# Side-chain swaps in a nanobody against a cyclophilin TM1367-like domain

The starting design is a 121-residue nanobody, modelled against a bacterial cyclophilin TM1367-like domain-containing protein. Residues are numbered sequentially along each chain, without an antibody numbering scheme.

Target sequence: MPHPIRITVDKIEIDAQLSDTPAALALWEALPIERTVNTWGHEFYFDIGIRIENSAEASDIVEVGDIAYWPPGSALCIFFGRTPASQGQEIRAASPVTVLGTLIDTPTDKLRRVRTGTSIRIESKDIILRDSF

Starting nanobody: QVQLVESGGGLVQAGGSLRLSCAASGFTSTILQMAWYRQAPGKEREWVAAIYSDDGSTRYADSVKGRFTISRDNAKNTVYLQMNSLKPEDTAVYYCNVYSLSRGLELEEYWGQGTQVTVSA

The two are predicted to dock like this:
């Protein structure tokens, strides 16, 4: 059961979905979260204060729009393009991450302009009426 | 100051072996990964292998899987690349690369000066 969330950074509103894995549920249950971002190429990352162990499926290769957990910083990462670790067109994390979800639409050009220290808020979306239609 | 010093390059015939070393010193931040890259004349630098500090796992480029082995001696802060069954297309300058994480959650990147590997037919 995917969990819809909203991410707001530098007045940019982005809809996303968390998966139903135990790692993604740990994040979901901690929402809302408000932090400031660090940037690393086309990636945001920030401490979320939650310890989650990487899964057996953890990988250092991700895709545009991936939301992932990064254990060394107890951090959430949002990827929107190449990082300094990338080779060619790949998107590569600094070390293995566990993907927790993905952005519905990735406004890459807008996200590239966001600077380190910008506020980010992550919150659940109301899904109560979905089954009524 | 942070220093990365590669050694072990040289000239070897196809089918031969070499062992590269990269000694890391001067780090006050946590080392996250140590990796090898290579750059052949006229080509872009390409990733070869990495070893990650958090779980000790290793990753390899497809072109070297089964022939190269990356390993690390944590006591010496040294990473190795054992290169077996060398081919002329492995000829390149090999670079050591490190990512570290500061207390302020800043990712830092370091490169060595490189060591030449030449594989003759």
């Amino acid at each position: 059961m995917p969990h819809p969330i909203r991410i707001t950074v530098d007045k940019i509103e982005i809809d996303a979905q968390l998966s139903d894995t135990p790692a993604a549920l740990a994040l979901w249950e901690a929402l809302p979260i408000e932090r400031t971002v660090n940037t690393w190429g086309h990636e945001f990352y920030f401490d979320i204060g939650i310890r989650i162990e990487n899964s057996a499926e953890a990988s250092d290769i991700v895709e545009v729009g991936d939301i992932a957990y990064w254990p060394p910083g107890s951090a959430l990462c949002i990827f929107f393009g190449r990082t300094p670790a990338s080779q060619g067109q790949e998107i590569r994390a600094a070390s293995p991450v566990t993907v927790l979800g993905t952005l519905i639409d990735t406004p890459t050009d807008k996200l590239r302009r966001v600077r380190t220290g910008t506020s980010i808020r992550i919150e659940s979306k109301d899904i109560i009426l979905r089954d009524s239609f | 100051q942070v220093q990365l010093v590669e050694s072990g390059g040289g000239l070897v015939q196809a089918g031969g072996s070499l062992r590269l070393s990269c000694a890391a010193s001067g780090f006050t931040s946590t080392i996250l990964q140590m990796a090898w890259y290579r750059q052949a004349p006229g080509k872009e630098r390409e990733w070869v292998a990495a070893i990650y500090s958090d779980d000790g796992s290793t990753r390899y480029a497809d072109s070297v899987k089964g022939r190269f082995t990356i390993s690390r001696d944590n006591a010496k802060n040294t990473v190795y690349l054992q290169m077996n069954s060398l081919k002329p297309e492995d000829t390149a300058v090999y670079y050591c690369n490190v990512y570290s994480l500061s207390r302020g959650l800043e990712l830092e990147e370091y490169w060595g000066q490189g060591t030449q590997v030449t594989v003759s037919a």

The nanobody's CDR3 loop lies across the target's aromatic Trp40, Tyr45 and Trp70, while CDR1 meets Trp70 and Pro72. CDR2 reaches the target's Asp60, Ser95 and Pro96, and the framework touches its Gln87 and Arg92.

Every structure and effect on binding here comes from computation, not experiment. Each trial alters the baseline, the best nanobody so far.

## Aspartate 54 to tyrosine

Asp54, in CDR2, only grazes the target's Asn54. What happens when it becomes tyrosine?

Prediction: Computed binding goes up, and Tyr54 joins the baseline. Its ring rests on the target's Pro71, probably supplying nonpolar contact that the short, charged aspartate cannot.

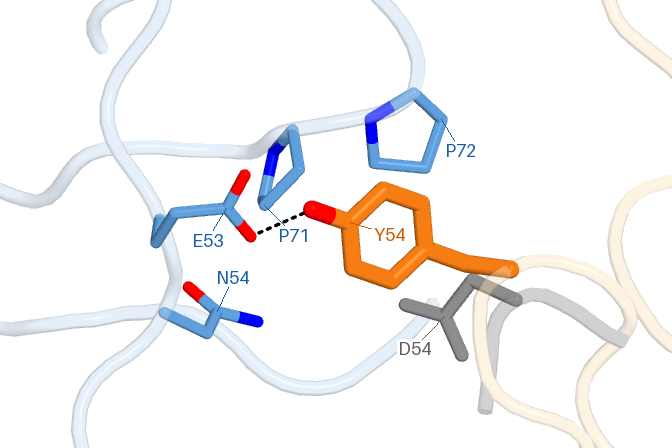
Aspartate 54 to tyrosine, with the old side chain gray, the new one orange, and target residues Glu53, Asn54, Pro71 and Pro72 blue. Dashes in these pictures mark polar contacts in a single prediction; only those that persist from model to model count as bonds in the text.

## Glutamine 33 to isoleucine, tyrosine 99 to isoleucine, leucine 107 to alanine

Gln33 in CDR1 brushes the target's Ala94. In CDR3, Tyr99 contacts the target's Trp40 and Ala85, and Leu107 its Trp40, Tyr45, Trp70 and Ala94. How do these swaps fare together?

Prediction: The calculation strongly disfavors them, and the baseline stands. No reliable pose emerges. Shrinking the well-surrounded Leu107 is a plausible cause, though this trial cannot separate the swaps.

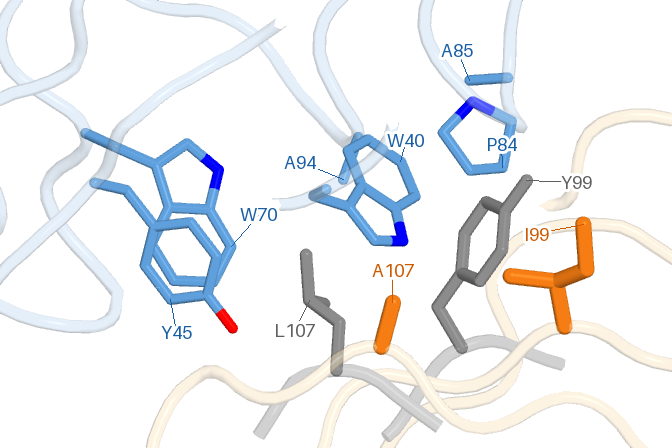
Leucine 107 to alanine and tyrosine 99 to isoleucine, near target Trp40, Tyr45, Trp70 and Ala85.

## Leucine 105 to valine

Leu105, in CDR3, lies against the target's Phe46, Asp47 and Gly73 and makes a backbone hydrogen bond to its Tyr45. What does valine do here?

Prediction: Computed binding drops sharply, so leucine stays. The model cannot place the nanobody with confidence. Valine is shorter and branches next to the backbone, so it may fail to reach this surface.

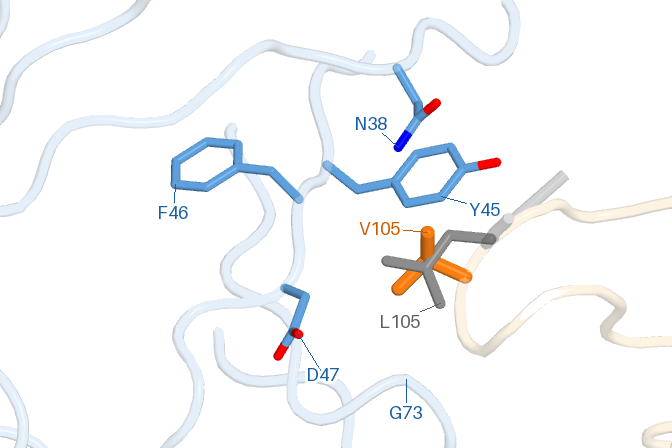
Leucine 105 to valine, beside target Tyr45, Phe46, Asp47 and Gly73.

## Tyrosine 52 to aspartate

Tyr52, in CDR2, hydrogen-bonds to the target's Asp60 and rests on its Ser95 and Pro96. How does aspartate compare?

Prediction: It is far inferior by the score and is dropped. The pose becomes uncertain. The swap removes a ring and brings negative charge near the target's Asp60, both likely costs.

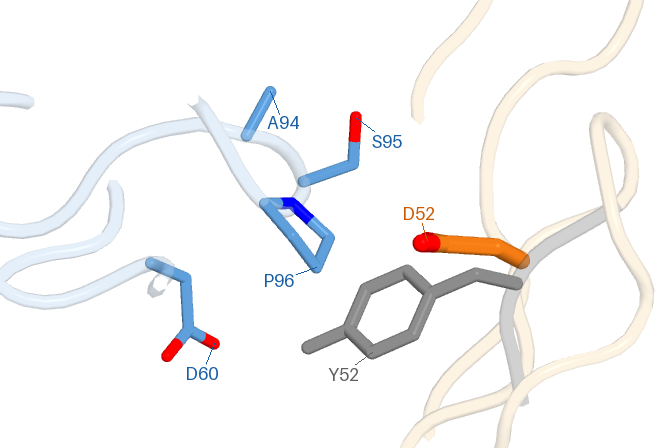
Tyrosine 52 to aspartate, near target Asp60, Ser95 and Pro96.

## Leucine 105 to phenylalanine

Leu105 still sits against the target's Phe46, Asp47 and Gly73. What if it becomes phenylalanine?

Prediction: The swap is predicted to stabilize the complex and is carried forward. Phe105 keeps those contacts and the backbone bond to the target's Tyr45, while also packing against Tyr45 and Ala75. A flat ring seems to cover this patch more fully.

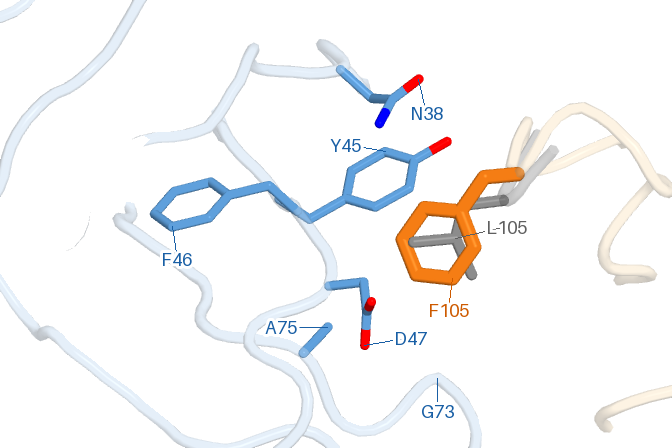
Leucine 105 to phenylalanine, among target Tyr45, Phe46, Asp47, Gly73 and Ala75.

## Glutamine 33 to tyrosine

Gln33 has only slight contact with the target's Ala94. What is the effect of a tyrosine there?

Prediction: It is predicted to be highly deleterious, and glutamine remains. No trustworthy pose is found. The ring may be too bulky, though the original light contact does not explain so large a loss.

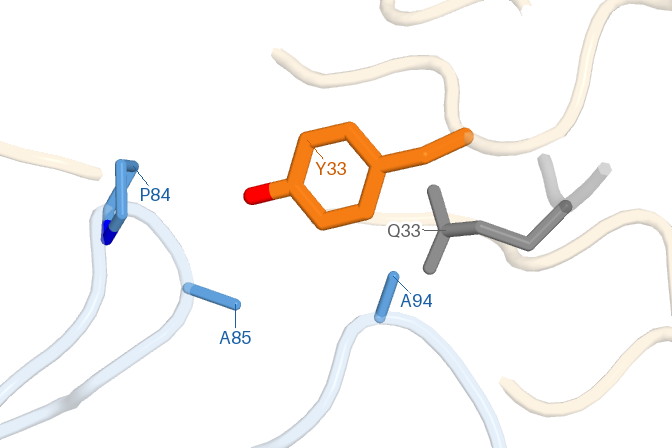
Glutamine 33 to tyrosine, near target Pro84, Ala85 and Ala94.

## Leucine 101 to methionine, phenylalanine 105 to tryptophan, glutamate 109 to tyrosine

Within CDR3, Leu101 leans on the target's Trp70, Phe105 covers its Tyr45 patch, and Glu109 skims its Pro84. What follows from swapping all three?

Prediction: Computed binding falls steeply, leaving the baseline unchanged. The model settles on no convincing arrangement. Tryptophan could overfill the patch, but either companion swap could also be responsible.

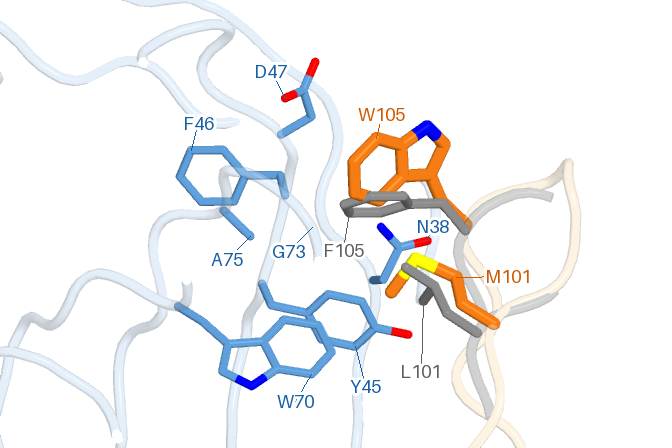
Phenylalanine 105 to tryptophan and leucine 101 to methionine, near target Tyr45, Phe46 and Trp70.

## Tyrosine 52 to glutamine

Tyr52 combines a hydrogen bond to the target's Asp60 with packing on its Ser95 and Pro96. How does uncharged glutamine fare?

Prediction: The swap is predicted to destabilize the complex greatly and is discarded. Gln52 merely brushes the target's Pro72 and Ser95. The nanobody also loses Trp47's backbone bond to target Gln87, Tyr99's contact with target Ala85 and Leu107's packing on target Tyr45. Since both glutamine and aspartate score poorly, the ring probably helps seat the whole interface.

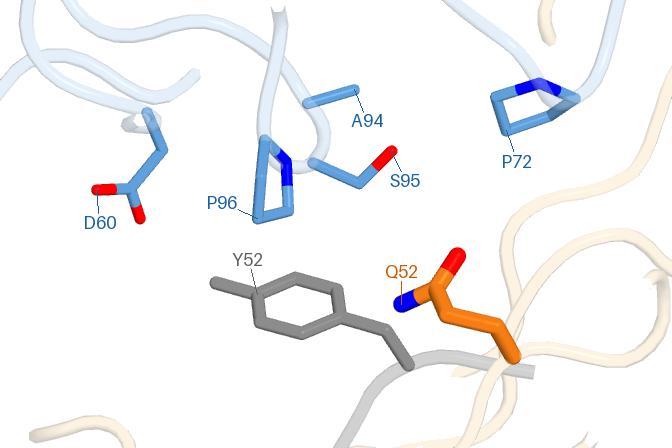
Tyrosine 52 to glutamine, near target Asp60, Pro72, Ser95 and Pro96.

## Leucine 32 to isoleucine

Leu32, in CDR1, nestles against the target's Trp70 and Pro72. Does its isomer behave differently?

Prediction: Isoleucine is superior by the score and enters the baseline. It touches the same residues, while the nanobody's Tyr54 loses a contact with target Pro72. These contacts do not explain the gain.

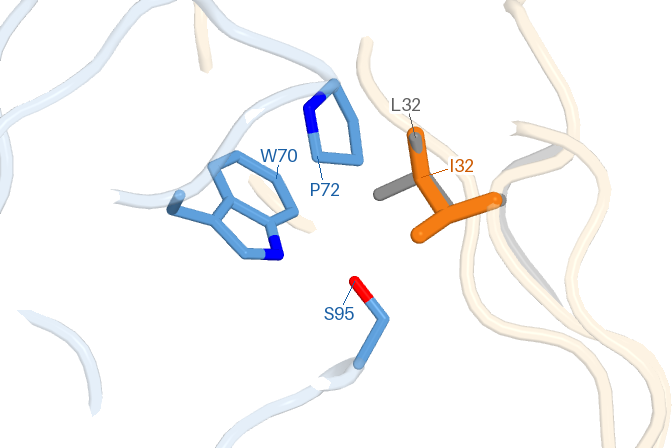
Leucine 32 to isoleucine, beside target Trp70, Pro72 and Ser95.

## Isoleucine 32 to leucine, tyrosine 52 to tryptophan, phenylalanine 105 to serine

Ile32 meets the target's Trp70 and Pro72, and Tyr52 its Asp60, Ser95 and Pro96. Phe105 covers the target's Tyr45 patch, with backbone bonds to Asn38 and Tyr45. What does this combination do?

Prediction: The calculation heavily disfavors it, and none of it is kept. No dependable pose results. Serine gives up a broad nonpolar surface, a likely cost, but the swaps' shares are unknown.

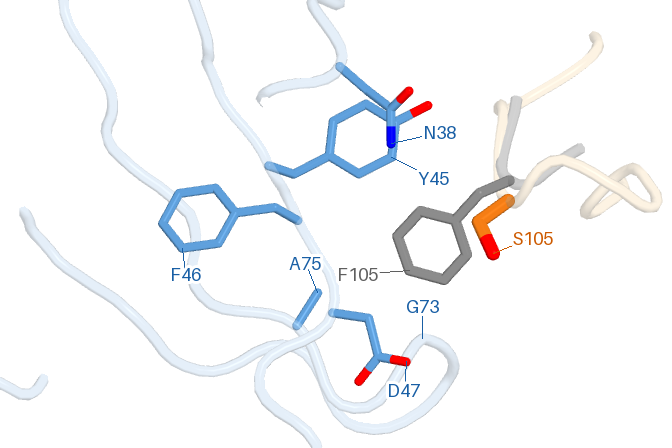
Phenylalanine 105 to serine, near target Asn38, Tyr45, Phe46 and Ala75.

## Leucine 101 to isoleucine, leucine 107 to valine, glutamate 109 to phenylalanine

Leu101 touches the target's Trp70, Leu107 sits among its aromatic rings, and Glu109 grazes its Pro84. How does this set compare?

Prediction: It is much inferior by the score, so the baseline holds. The nanobody's placement is unresolved. Isoleucine and valine both branch near the backbone and might reshape CDR3, though no swap is isolated.

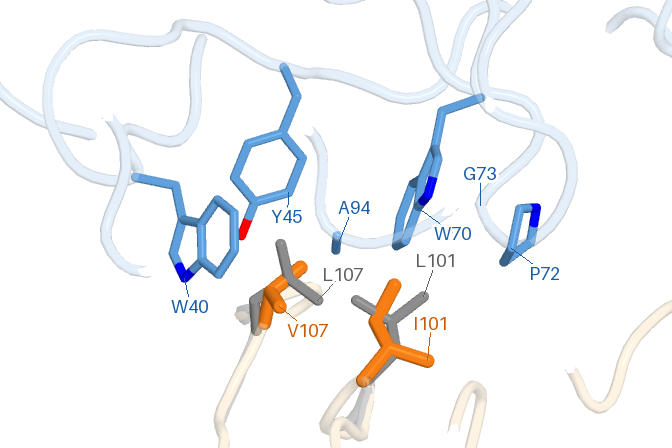
Leucine 107 to valine and leucine 101 to isoleucine, near target Trp40, Tyr45 and Trp70.

## Tyrosine 52 to phenylalanine, leucine 101 to valine, phenylalanine 105 to glycine

Tyr52 bonds to the target's Asp60, Leu101 rests on its Trp70, and Phe105 spans its Tyr45 patch. What happens when all three shrink?

Prediction: Computed binding goes far down, and the swaps are set aside. Phe52 still meets the target's Ser95 and Pro96 but cannot bond to Asp60, and Val101 touches the target's Trp70 and Pro72. Gly105 loses the backbone bonds and hardly contacts the target, while the nanobody's Tyr54 and Arg59 also shed contacts. The missing ring at 105 is the likeliest cause, though unproven.

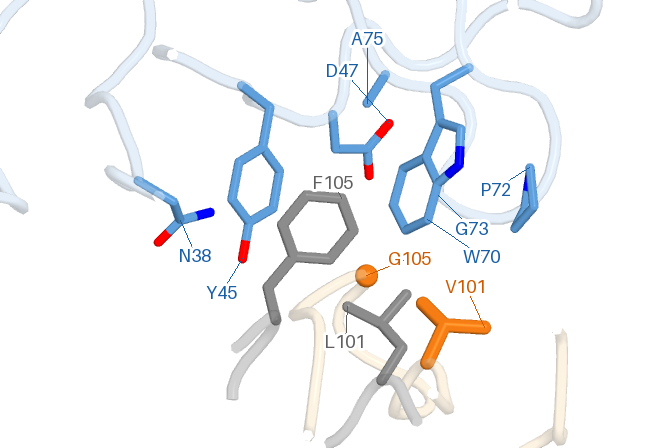
Phenylalanine 105 to glycine and leucine 101 to valine, near target Tyr45, Trp70, Pro72 and Gly73.

## Glutamine 33 to serine

Gln33 still just reaches the target's Ala94. What does serine change?

Prediction: The swap is predicted to be neutral and is not adopted. Ser33 makes the same faint contact, while the nanobody's Arg59 slips off target Pro96 and its Tyr99 off target Ala94. Glutamine's length apparently contributes little.

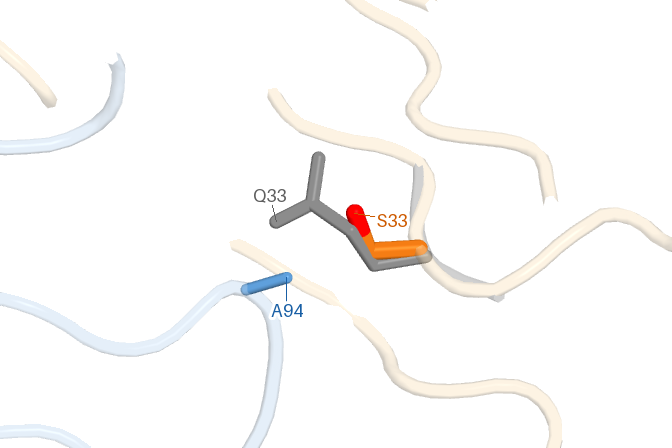
Glutamine 33 to serine, beside target Ala94.

## Leucine 107 to alanine

Leu107 packs against the target's Trp40, Tyr45, Trp70 and Ala94, with a backbone bond to Tyr45. What does alanine do on its own?

Prediction: It is predicted to destabilize the complex severely, so leucine is retained. No credible pose remains. A methyl group probably leaves this aromatic pocket underfilled, which could also account for the earlier combination containing this swap.

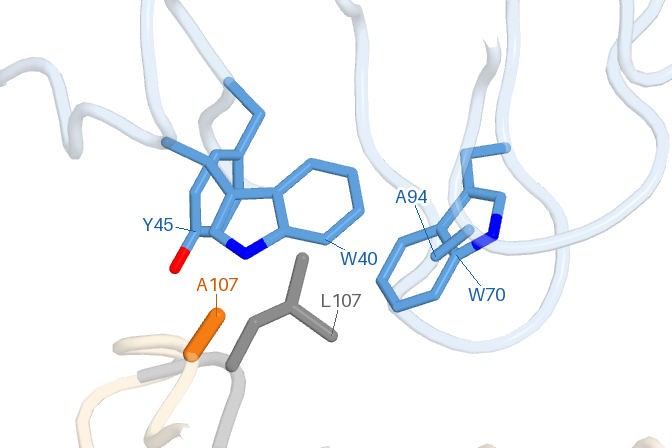
Leucine 107 to alanine, among target Trp40, Tyr45, Trp70 and Ala94.

## Arginine 59 to tryptophan

Arg59, in CDR2, forms a salt bridge with the target's Asp60, hydrogen-bonds to its Ala58 backbone and lies against its Pro96. How does tryptophan fare?

Prediction: The calculation disfavors it by a wide margin, and arginine stays. Trp59 keeps only the contact with target Pro96. Nonpolar bulk seems a poor substitute for the charge pairing and hydrogen bond.

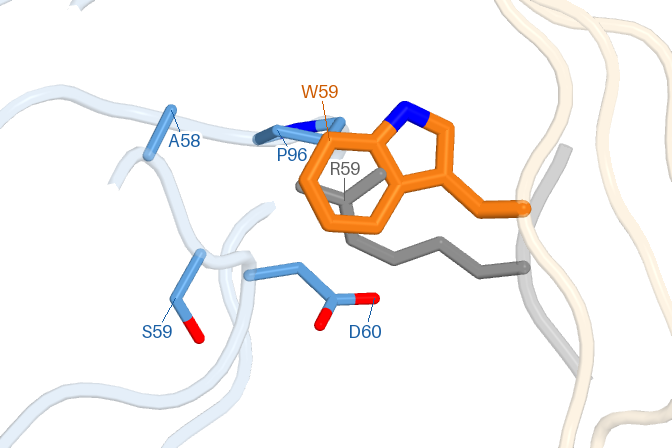
Arginine 59 to tryptophan, near target Ala58, Ser59, Asp60 and Pro96.

## Leucine 107 to proline

Leu107 occupies the target's aromatic pocket and bonds through its backbone to target Tyr45. What if it becomes proline?

Prediction: Computed binding plunges, and the baseline is unchanged. The model offers no firm pose. Like alanine, proline lacks leucine's reach. It also constrains the backbone and has no amide hydrogen to donate, which may add to the cost.

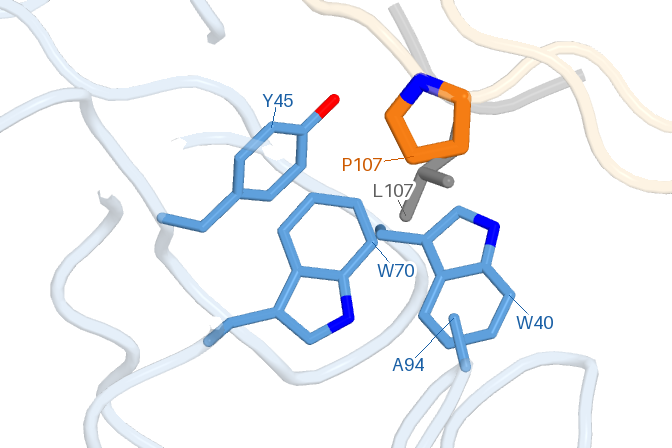
Leucine 107 to proline, among target Trp40, Tyr45, Trp70 and Ala94.

## Glutamine 33 to serine, tyrosine 99 to isoleucine, arginine 103 to proline

Gln33 grazes the target's Ala94, Tyr99 lies against its Trp40, Ala85 and Ala94, and Arg103 in CDR3 has no consistent target contact. What is their joint effect?

Prediction: The swaps are predicted to be beneficial and form the new baseline. Ile99 keeps the contacts with target Trp40 and Ala94, Ser33 stays in light contact, and Pro103 has no regular partner. In the framework, Tyr37 gains a hydrogen bond to the target's Ala85 backbone, and Glu46 meets target Gln87. Ile32 shifts from target Pro72 to Ala94, and Tyr52 loses its bond to target Asp60. Smaller side chains may let the framework approach, and proline may stiffen CDR3, but no single swap can be credited.

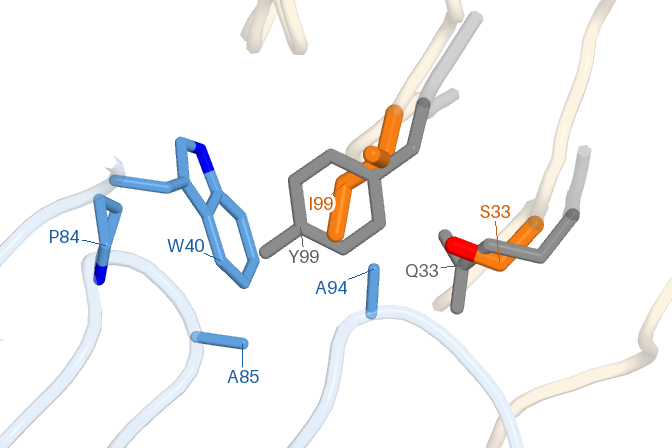
Tyrosine 99 to isoleucine and glutamine 33 to serine, near target Trp40, Pro84, Ala85 and Ala94.

## The resulting nanobody

The best design overall carries Ile32, Ser33, Tyr54, Ile99, Pro103 and Phe105. It is far superior to the start by the score, and its interface is confidently modelled.

Final nanobody: QVQLVESGGGLVQAGGSLRLSCAASGFTSTIISMAWYRQAPGKEREWVAAIYSYDGSTRYADSVKGRFTISRDNAKNTVYLQMNSLKPEDTAVYYCNVISLSPGFELEEYWGQGTQVTVSA

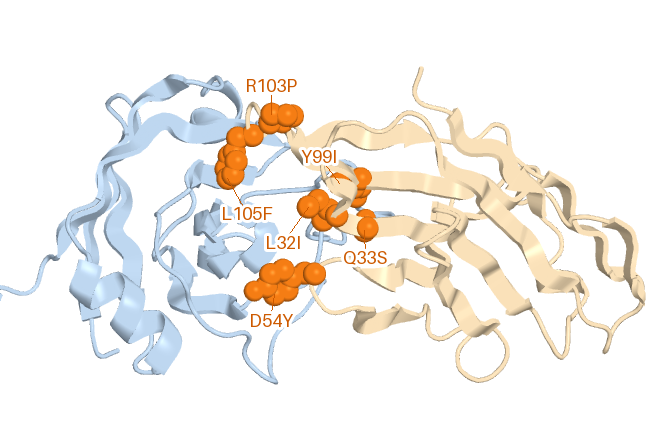
The final complex, with the target pale blue, the nanobody pale orange, and side chains that differ from the start as orange spheres.

## What this target wants from a binder

The predictions favor nonpolar side chains fitted to the target's aromatic surface. In CDR3, that means leucine at 107 among target Trp40, Tyr45 and Trp70, and phenylalanine at 105 reaching from target Tyr45 to Ala75, both with backbone bonds to Tyr45. The nanobody's Ile32 and Leu101 cover target Trp70, while its Ile99 and Glu109 meet target Trp40.

In CDR2, they favor tyrosines at 52 and 54 against the target's prolines, and arginine at 59 paired with target Asp60. Tyr52's ring seems more important than its hydrogen bond, which the final design lacks. The framework's Tyr37, Glu46 and Trp47 add contacts along the target loop holding Ala85 and Gln87.

The calculations argue against alanine or proline at 107, valine at 105, aspartate or glutamine at 52, tryptophan at 59 and tyrosine at 33. Swaps at 101 and 109 appear only in combinations, so what those positions tolerate remains open.